The target is a DUF3168 domain-containing protein.

Target sequence: MTLSDIRDYIETLTQGTVYVGPIPDKPEKIVGVYNSKHQHVYKVAIGGPQLESYGTKYVTLLVHWNKSQRETEKAGKALFEAVRATRNATVNDETIKFILPVYELQDIGVDDFGIYEMVIELAVIFEKKGNKDEE

Starting binder sequence: DEVLEEIVEKLEEASRENNANFYFEPTGLTPFILISKGDDEIAFEFTVEGDEVEVTGVEDLGDFSEELEDLLKKKPISAEEFLKEVIKLIKKQ

Predicted structure:
């Protein structure tokens, strides 16, 4: 599961143009897809070694919308609800089982160009390919 | 949280004893558990307040929705009852 796979999926959920990594500052209706730094350092005190059929990718969505706070909030909320409603979605031969919000939708205000922004922090739970063909 | 840890430990143990895959994601607004066996999957988000559990969303990923819907109707329920009901689902698969 790559950021490009997630970008391709997010493109199906929004009318905005979706980028992996840094976004252009001036265009409106942009969504940036980033690796999140919420890398969980989890001790496996529960359930032993992680030989699992699933993995988690932590992703940040930056909703860089337009000069209207109201329209930006609506776009951010629509995308937030669409990602959290994801169930067993197929993209590029990858399978996204669930998408879990890490925080509530975040309003981070306006940038230097007067464009309002929202942030969505996600845990993307995906199915690991190698396990399907072994049994 | 000791109640959450106990829930996760017992469901992992029940899954392992019944040849089911167990996945726990602690990062997020609510704890998330996904349990799979063959083509069957059981998934839920839940919260723990004291000794009580509330299932807050995320149904199964297949045809196994009825039992999860029954758990959603029992809000809130005791951690003991939650464990009992989820373990039943694991054994049924």
């Amino acid at each position: 599961m790559t950021l490009s796979d997630i970008r391709d999926y997010i493109e199906t959920l929004t009318q905005g143009t979706v980028y992996v990594g840094p976004i252009p500052d001036k265009p409106e209706k942009i969504v940036g897809v980033y690796n999140s730094k919420h890398q969980h350092v989890y001790k496996v005190a529960i359930g032993g070694p992680q030989l699992e059929s699933y993995g988690t990718k932590y992703v940040t969505l930056l909703v860089h919308w337009n000069k209207s706070q109201r329209e930006t909030e609506k776009a951010g909320k629509a995308l937030f609800e669409a990602v959290r409603a994801t169930r067993n979605a197929t993209v590029n031969d990858e399978t996204i089982k669930f998408i879990l919000p890490v925080y509530e939708l975040q309003d981070i205000g306006v940038d230097d160009f007067g464009i309002y922004e929202m942030v969505i922090e996600l845990a993307v739970i995906f199915e690991k390919k190698g396990n399907k063909d072994e049994e | 949280d000791e109640v959450l840890e106990e829930i996760v430990e017992k469901l992992e143990e029940a899954s392992r004893e019944n040849n089911a895959n167990f996945y726990f994601e602690p990062t997020g607004l609510t704890p998330f558990i996904l349990i799979s066996k063959g083509d069957d999957e059981i998934a839920f988000e839940f919260t723990v307040e004291g000794d009580e559990v509330e299932v807050t969303g995320v149904e199964d990923l297949g045809d196994f929705s009825e039992e999860l819907e029954d758990l959603l109707k029992k809000k809130p329920i005791s951690a003991e009852e939650f464990l009992k009901e989820v373990i039943k689902l694991i054994k049924k698969q």

Every structure and outcome here was computed, and none was measured.

## Round 1

Y23F + G28P changed the binder's first strand and the loop after it. Tyr23 had packed against the target's Glu52, Tyr54 and Ile125 and hydrogen-bonded to Thr56, while Gly28 only grazed Pro101 and Val102.

The pair was predicted to be harmless but no improvement, so the parent sequence, the best design so far, stayed. Phe23 kept the target's Tyr54 and Ile125, and Pro28 met Val102 and Tyr103. Losing hydrogen bonds to Thr56 and Pro101 may have offset the new packing.

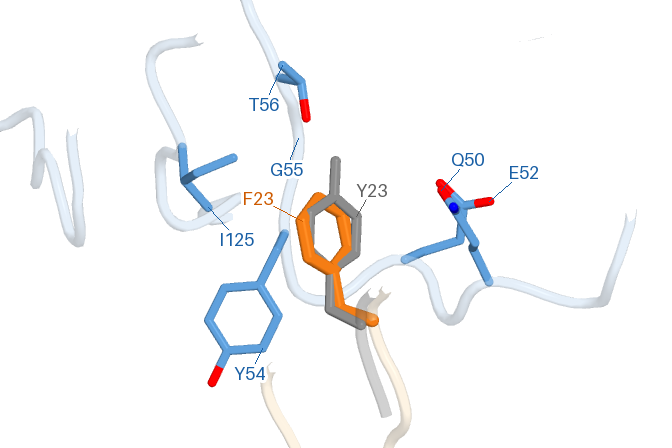
Y23F near target Tyr54, Thr56 and Ile125, with the old side chain gray, the new one orange and target residues blue. Only one of the repeated predictions is pictured each time, with dashes for its possible hydrogen bonds; the text goes by what most predictions agree on, which may be fewer bonds.

## Round 2

In L29R + E45D + L61I, loop residue Leu29 had lain against the target's Pro101, Val102 and Tyr103. Glu45, in the third strand, had brushed Leu100, and Leu61, in another loop, had rested on Phe98.

The variant underperformed in silico and was dropped. It had no reliable pose. Arginine may suit Leu29's largely nonpolar patch poorly, but the three swaps could not be separated.

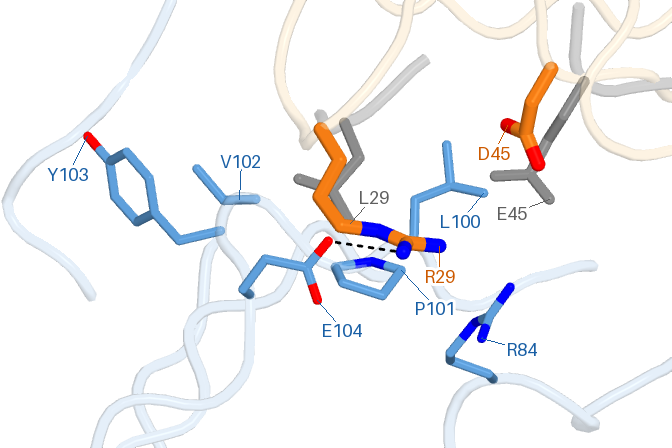
L29R and E45D with target Arg84 and Leu100 through Glu104.

## Round 3

E12D + L34Q altered Glu12, a first-helix residue just reaching the target's Gly47, and Leu34, which packed from the second strand onto Tyr54 and Phe98.

The predicted effect was negative, and neither swap was kept. The complex could not be modelled with confidence. A polar amide against aromatic rings seemed the likelier problem, given how little Glu12 touched.

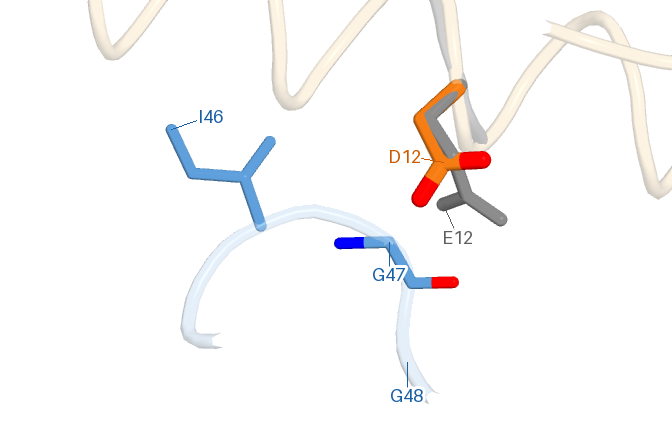
E12D, laid onto the earlier pose, beside target Ile46, Gly47 and Gly48.

## Round 4

E25R + E45R reversed two binder charges. Glu25, in the first strand, had hydrogen-bonded to the target's Thr56 and Tyr58 and packed on Tyr58, Leu100 and Ile125. Glu45 had only skimmed Leu100.

This design was predicted to bind worse and was set aside. No trustworthy pose emerged. Arginine is longer than glutamate and cannot accept hydrogen bonds through its side chain, which may have mattered at position 25.

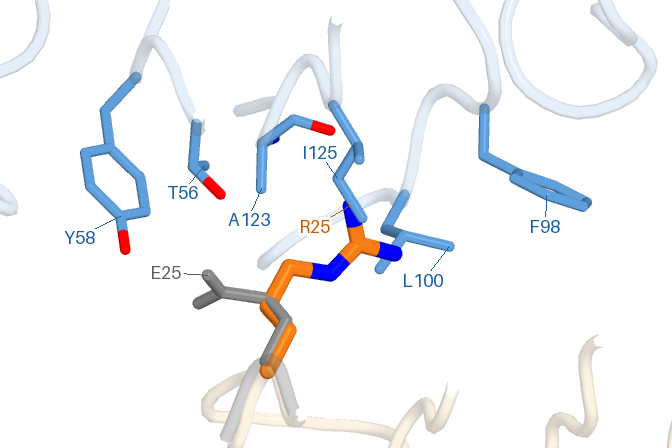
E25R, overlaid on the earlier pose, among target Thr56, Tyr58, Leu100 and Ile125.

## Round 5

Y23F + E59S again removed the hydroxyl from Tyr23, which bonded to the target's Thr56. It also shortened Glu59, a fourth-strand residue in faint contact with Phe98.

The modelled interaction got stronger, and this became the parent sequence. Phe23 packed on the target's Tyr54, Gly55 and Ile125, while Ser59 lightly touched Asn88 and Phe98. Nearby, the backbone of binder Val58 bonded to Arg87 and Leu61 reached Asn88. The tyrosine hydroxyl appeared dispensable, though neither swap was tested alone.

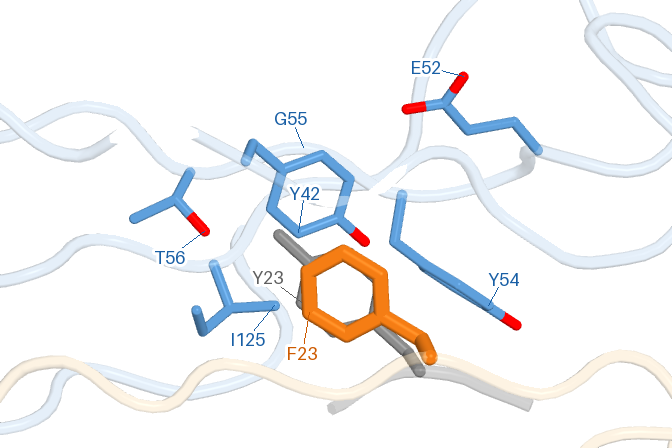
Y23F with target Tyr54, Gly55, Thr56 and Ile125.

## Round 6

P26A + P31D + E41D touched three binder strands. Neither proline had a steady target contact in the parent sequence, and Glu41 formed a salt bridge with the target's Lys97.

The predicted effect was strongly positive, and all three swaps were carried forward. Ala26 packed on the target's Tyr42, Asp31 made no lasting contact, and Asp41 preserved the bridge. Binder Thr27 and Thr30 gained packing on Leu100, and a hydrogen bond to Pro101 passed from Leu29 to Thr27. Removing the rigid prolines may have let the intervening loop settle better.

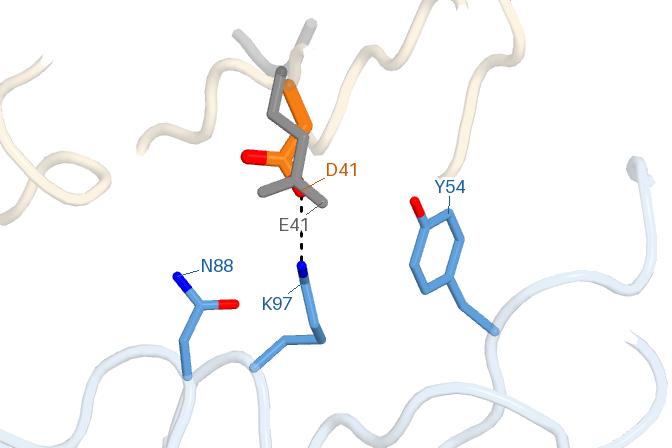
E41D near target Tyr54, Asn88 and Lys97.

## Round 7

E25W replaced the glutamate that hydrogen-bonded to the target's Thr56 and Tyr58 and also packed on Ile125.

The swap was predicted to be very harmful and was discarded. Trp25 packed on the target's Leu100 and Ile125, but the hydrogen bonds vanished and the binder shifted. Added nonpolar bulk apparently could not replace a well-placed acceptor for those hydroxyls.

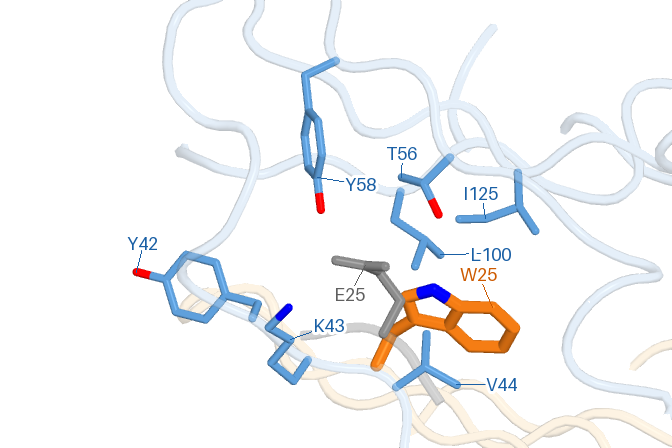
E25W among target Tyr42, Thr56, Tyr58, Leu100 and Ile125.

## Round 8

L29E + F32H + D41E changed Leu29, which covered the target's Pro101 through Tyr103, and Asp41, the partner of Lys97. Between them, second-strand Phe32 had sat on Phe98, Leu100 and Ile125.

The variant was predicted to bind far worse and was not kept. Its placement on the target was uncertain. Making two hydrophobic contact residues polar probably cost more than lengthening an acid.

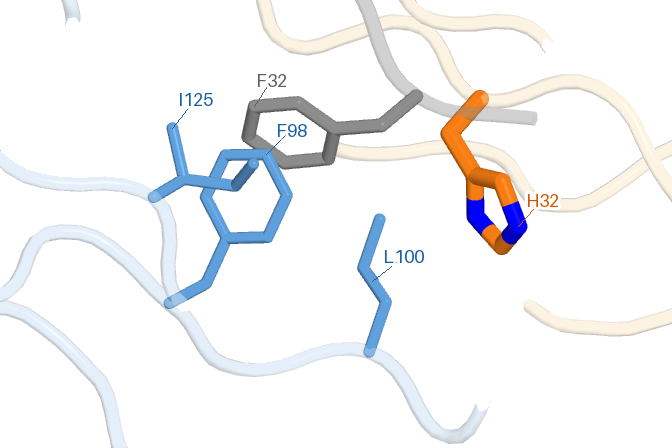
F32H against target Phe98, Leu100 and Ile125.

## Round 9

F32R + E45D replaced the binder's ring on that same hydrophobic cluster and shortened Glu45. In the parent sequence, Glu45 now formed a salt bridge with the target's Arg84 and packed on Phe98 and Leu100.

In silico the pair underperformed badly, leaving the parent sequence in place. There was no dependable pose to inspect. Burying arginine among nonpolar groups is costly, and aspartate might fall short of Arg84, so either could have contributed.

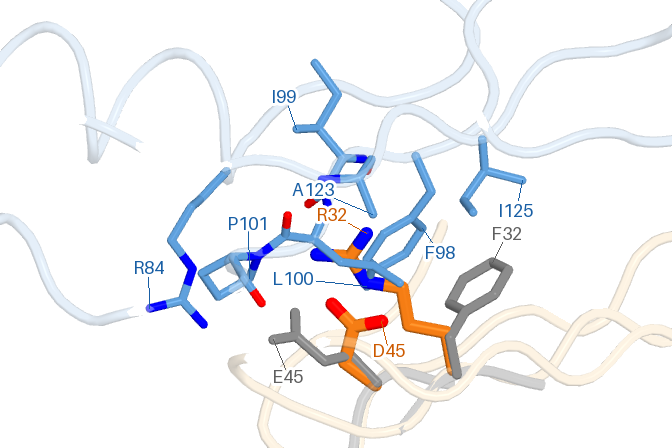
F32R and E45D, laid onto the earlier pose, with target Arg84, Phe98, Leu100 and Ile125.

## Round 10

G28I + F32D + L34A changed Gly28, then just touching the target's His40, along with Phe32 on the hydrophobic cluster and Leu34 on Tyr54 and Lys97.

The modelled interaction got much weaker, and the swaps were dropped. No convincing arrangement was found. The second strand had lost much of its nonpolar surface, a plausible cause. Every polar replacement of Phe32 had accompanied a large predicted loss, although always with other swaps.

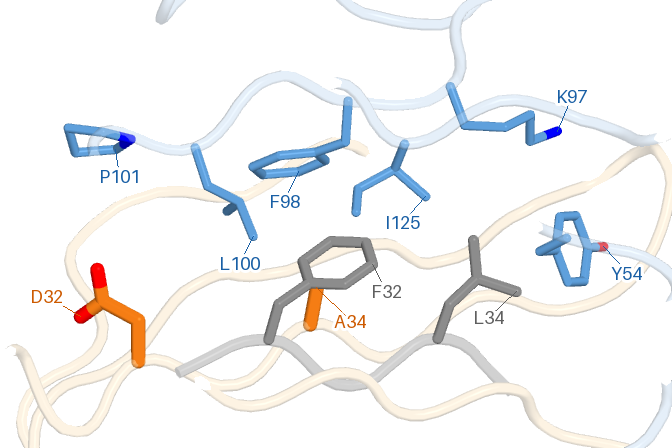
F32D and L34A, overlaid on the earlier pose, near target Tyr54, Lys97, Phe98, Leu100 and Ile125.

## Round 11

E45M removed the charge from the binder residue that paired with the target's Arg84 and lay across Phe98 and Leu100.

The swap was predicted to be harmful and was rejected. Met45 retained the packing but lost the salt bridge, and smaller contacts changed elsewhere. This suggested that the acid mattered in addition to the side chain's length.

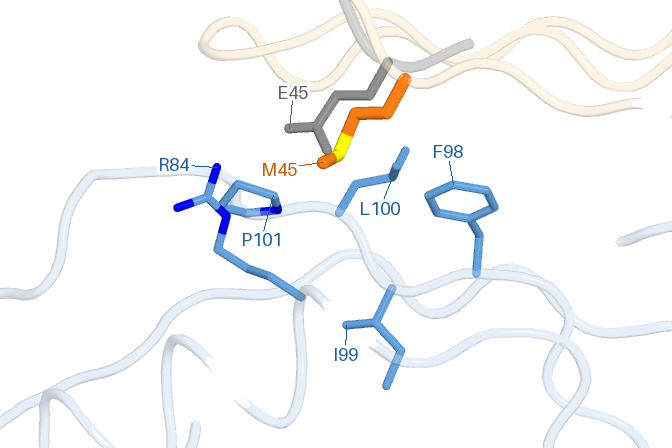
E45M beside target Arg84, Phe98 and Leu100.

## Round 12

A26R put a long, charged side chain at the end of the binder's first strand, where alanine had packed on the target's Tyr42.

The predicted effect was negative, so alanine stayed. Arg26 made a backbone hydrogen bond to the target's Tyr58 but no longer packed on Tyr42. A small residue probably fitted against that ring more easily.

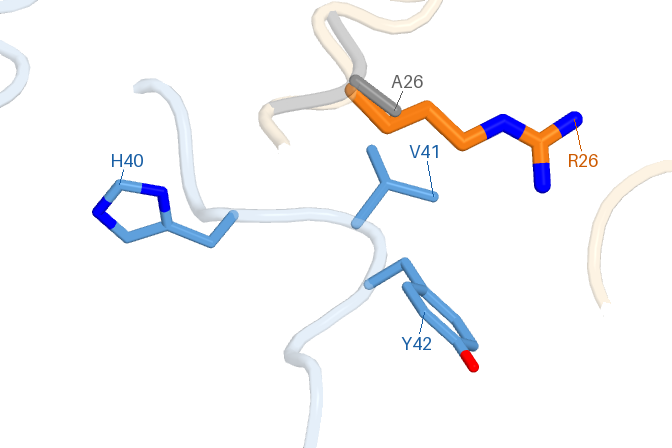
A26R near target His40, Val41 and Tyr42.

## Round 13

T30V exchanged a hydroxyl for a methyl group in the binder loop, where Thr30 rested on the target's Leu100 and Pro101.

This swap was predicted to be helpful and entered the parent sequence. Val30 touched the same residues, so new contacts did not explain the gain. Valine has nearly threonine's shape and presumably suited these nonpolar neighbours better.

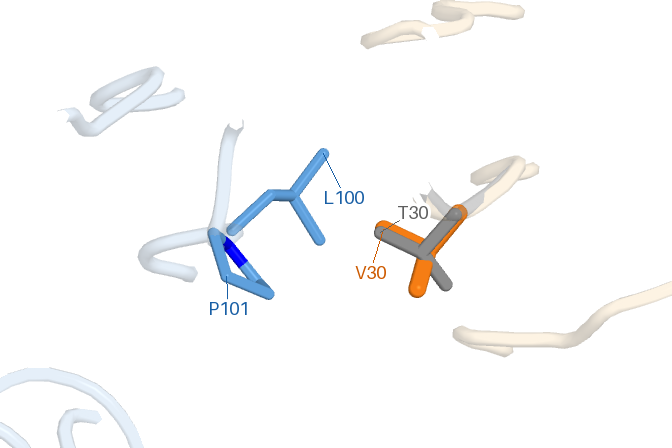
T30V against target Leu100 and Pro101.

## Round 14

E12A + L61V trimmed two peripheral binder residues. Glu12 had grazed the target's Gly47, and Leu61 had packed on Asn88.

The modelled interaction was essentially unchanged, and the parent sequence was retained. Ala12 brushed the target's Ile46, while Val61 was in only light contact with Asn88 and Lys97. Both positions seemed to tolerate smaller side chains.

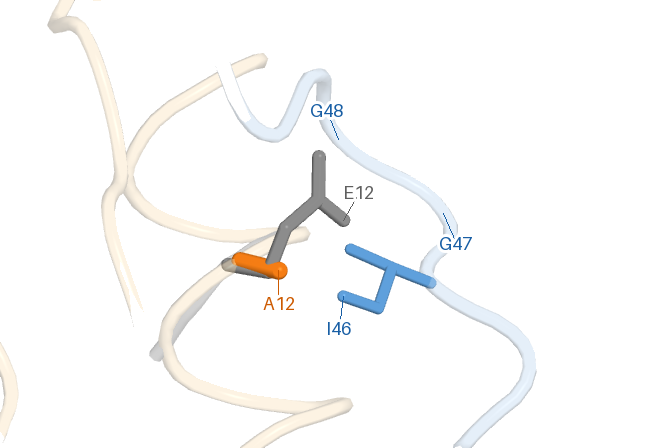
E12A beside target Ile46, Gly47 and Gly48.

## Round 15

E12K + E25L + T27E combined a charge reversal near the target's Gly47 with two central swaps. Glu25 had hydrogen-bonded to His40, Thr56 and Tyr58. Thr27 had bonded to His38 and Pro101 and packed on Leu100 and Val102.

The design was predicted to bind much worse and was discarded. The binder moved, with Lys12 packing on the target's Gly47, Leu25 making only glancing contacts, and Glu27 lying on Tyr42, Tyr58 and Val102. The hydrogen bonds of positions 25 and 27 were gone, a likely cause that echoed round 7.

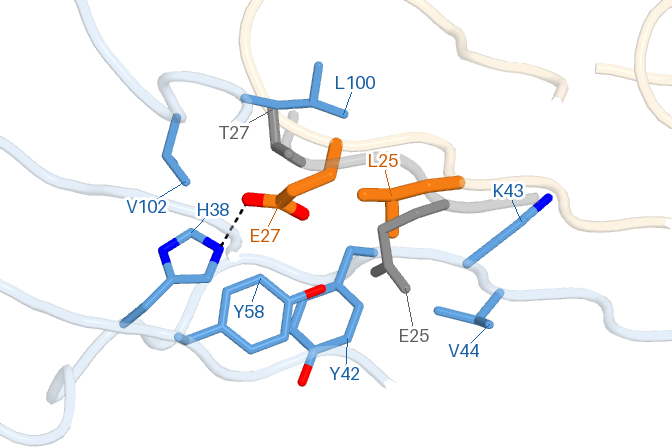
T27E and E25L among target His38, Tyr42, Tyr58, Leu100 and Val102.

## Round 16

D41E restored the binder's original glutamate where Asp41 formed a salt bridge with the target's Lys97.

The predicted effect was neutral, and Asp41 stayed. Glu41 made the same bridge, so either acid appeared adequate. That hinted that the gain in round 6 owed more to one or both proline swaps.

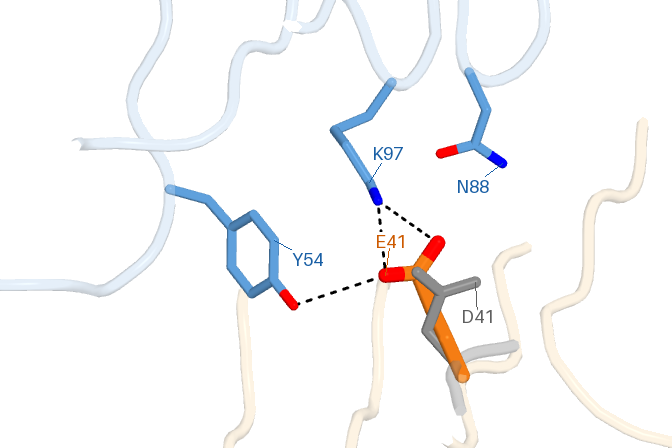
D41E with target Tyr54, Asn88 and Lys97.

## What the predictions favored

The best design came from round 13 and carried Y23F + P26A + T30V + P31D + E41D + E59S. It had a confidently modelled interface and was predicted to bind far better than the starting binder.

Final sequence: DEVLEEIVEKLEEASRENNANFFFEATGLVDFILISKGDDDIAFEFTVEGDEVEVTGVSDLGDFSEELEDLLKKKPISAEEFLKEVIKLIKKQ

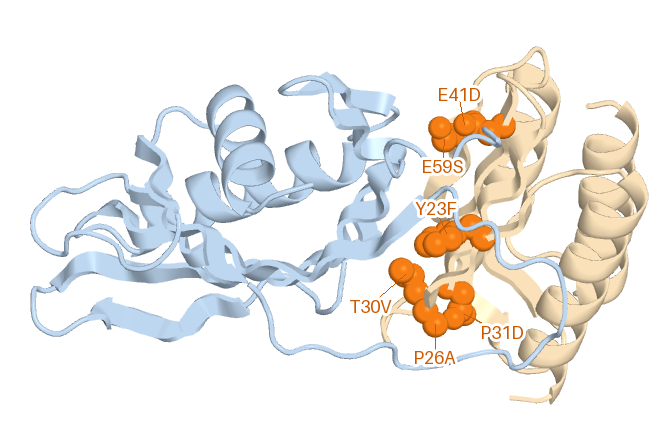
The final complex, with the target pale blue, the binder pale orange and side chains that differ from the start as orange spheres.

The predictions favored nonpolar cover for the target's strands and adjoining loop. Binder Phe32 sat on Phe98, Leu100 and Ile125, Phe23 and Leu34 on Tyr54, and Leu29 and Val30 along Leu100 through Tyr103. Only the preference for valine over threonine at 30 was isolated by a single swap.

Polar partners were favored at particular sites: binder Glu25 for the target's His40, Thr56 and Tyr58, Glu45 for Arg84, and either acid at 41 for Lys97. Binder Thr27 also bonded to Pro101, and small Ala26 fitted against Tyr42. Binder positions 12 and 61 looked more forgiving.

The changes to avoid, on these predictions, were replacing Glu25, removing the acid at 45, putting arginine at 26 and, on evidence from combined swaps, placing polar or charged side chains at 29, 32 or 34.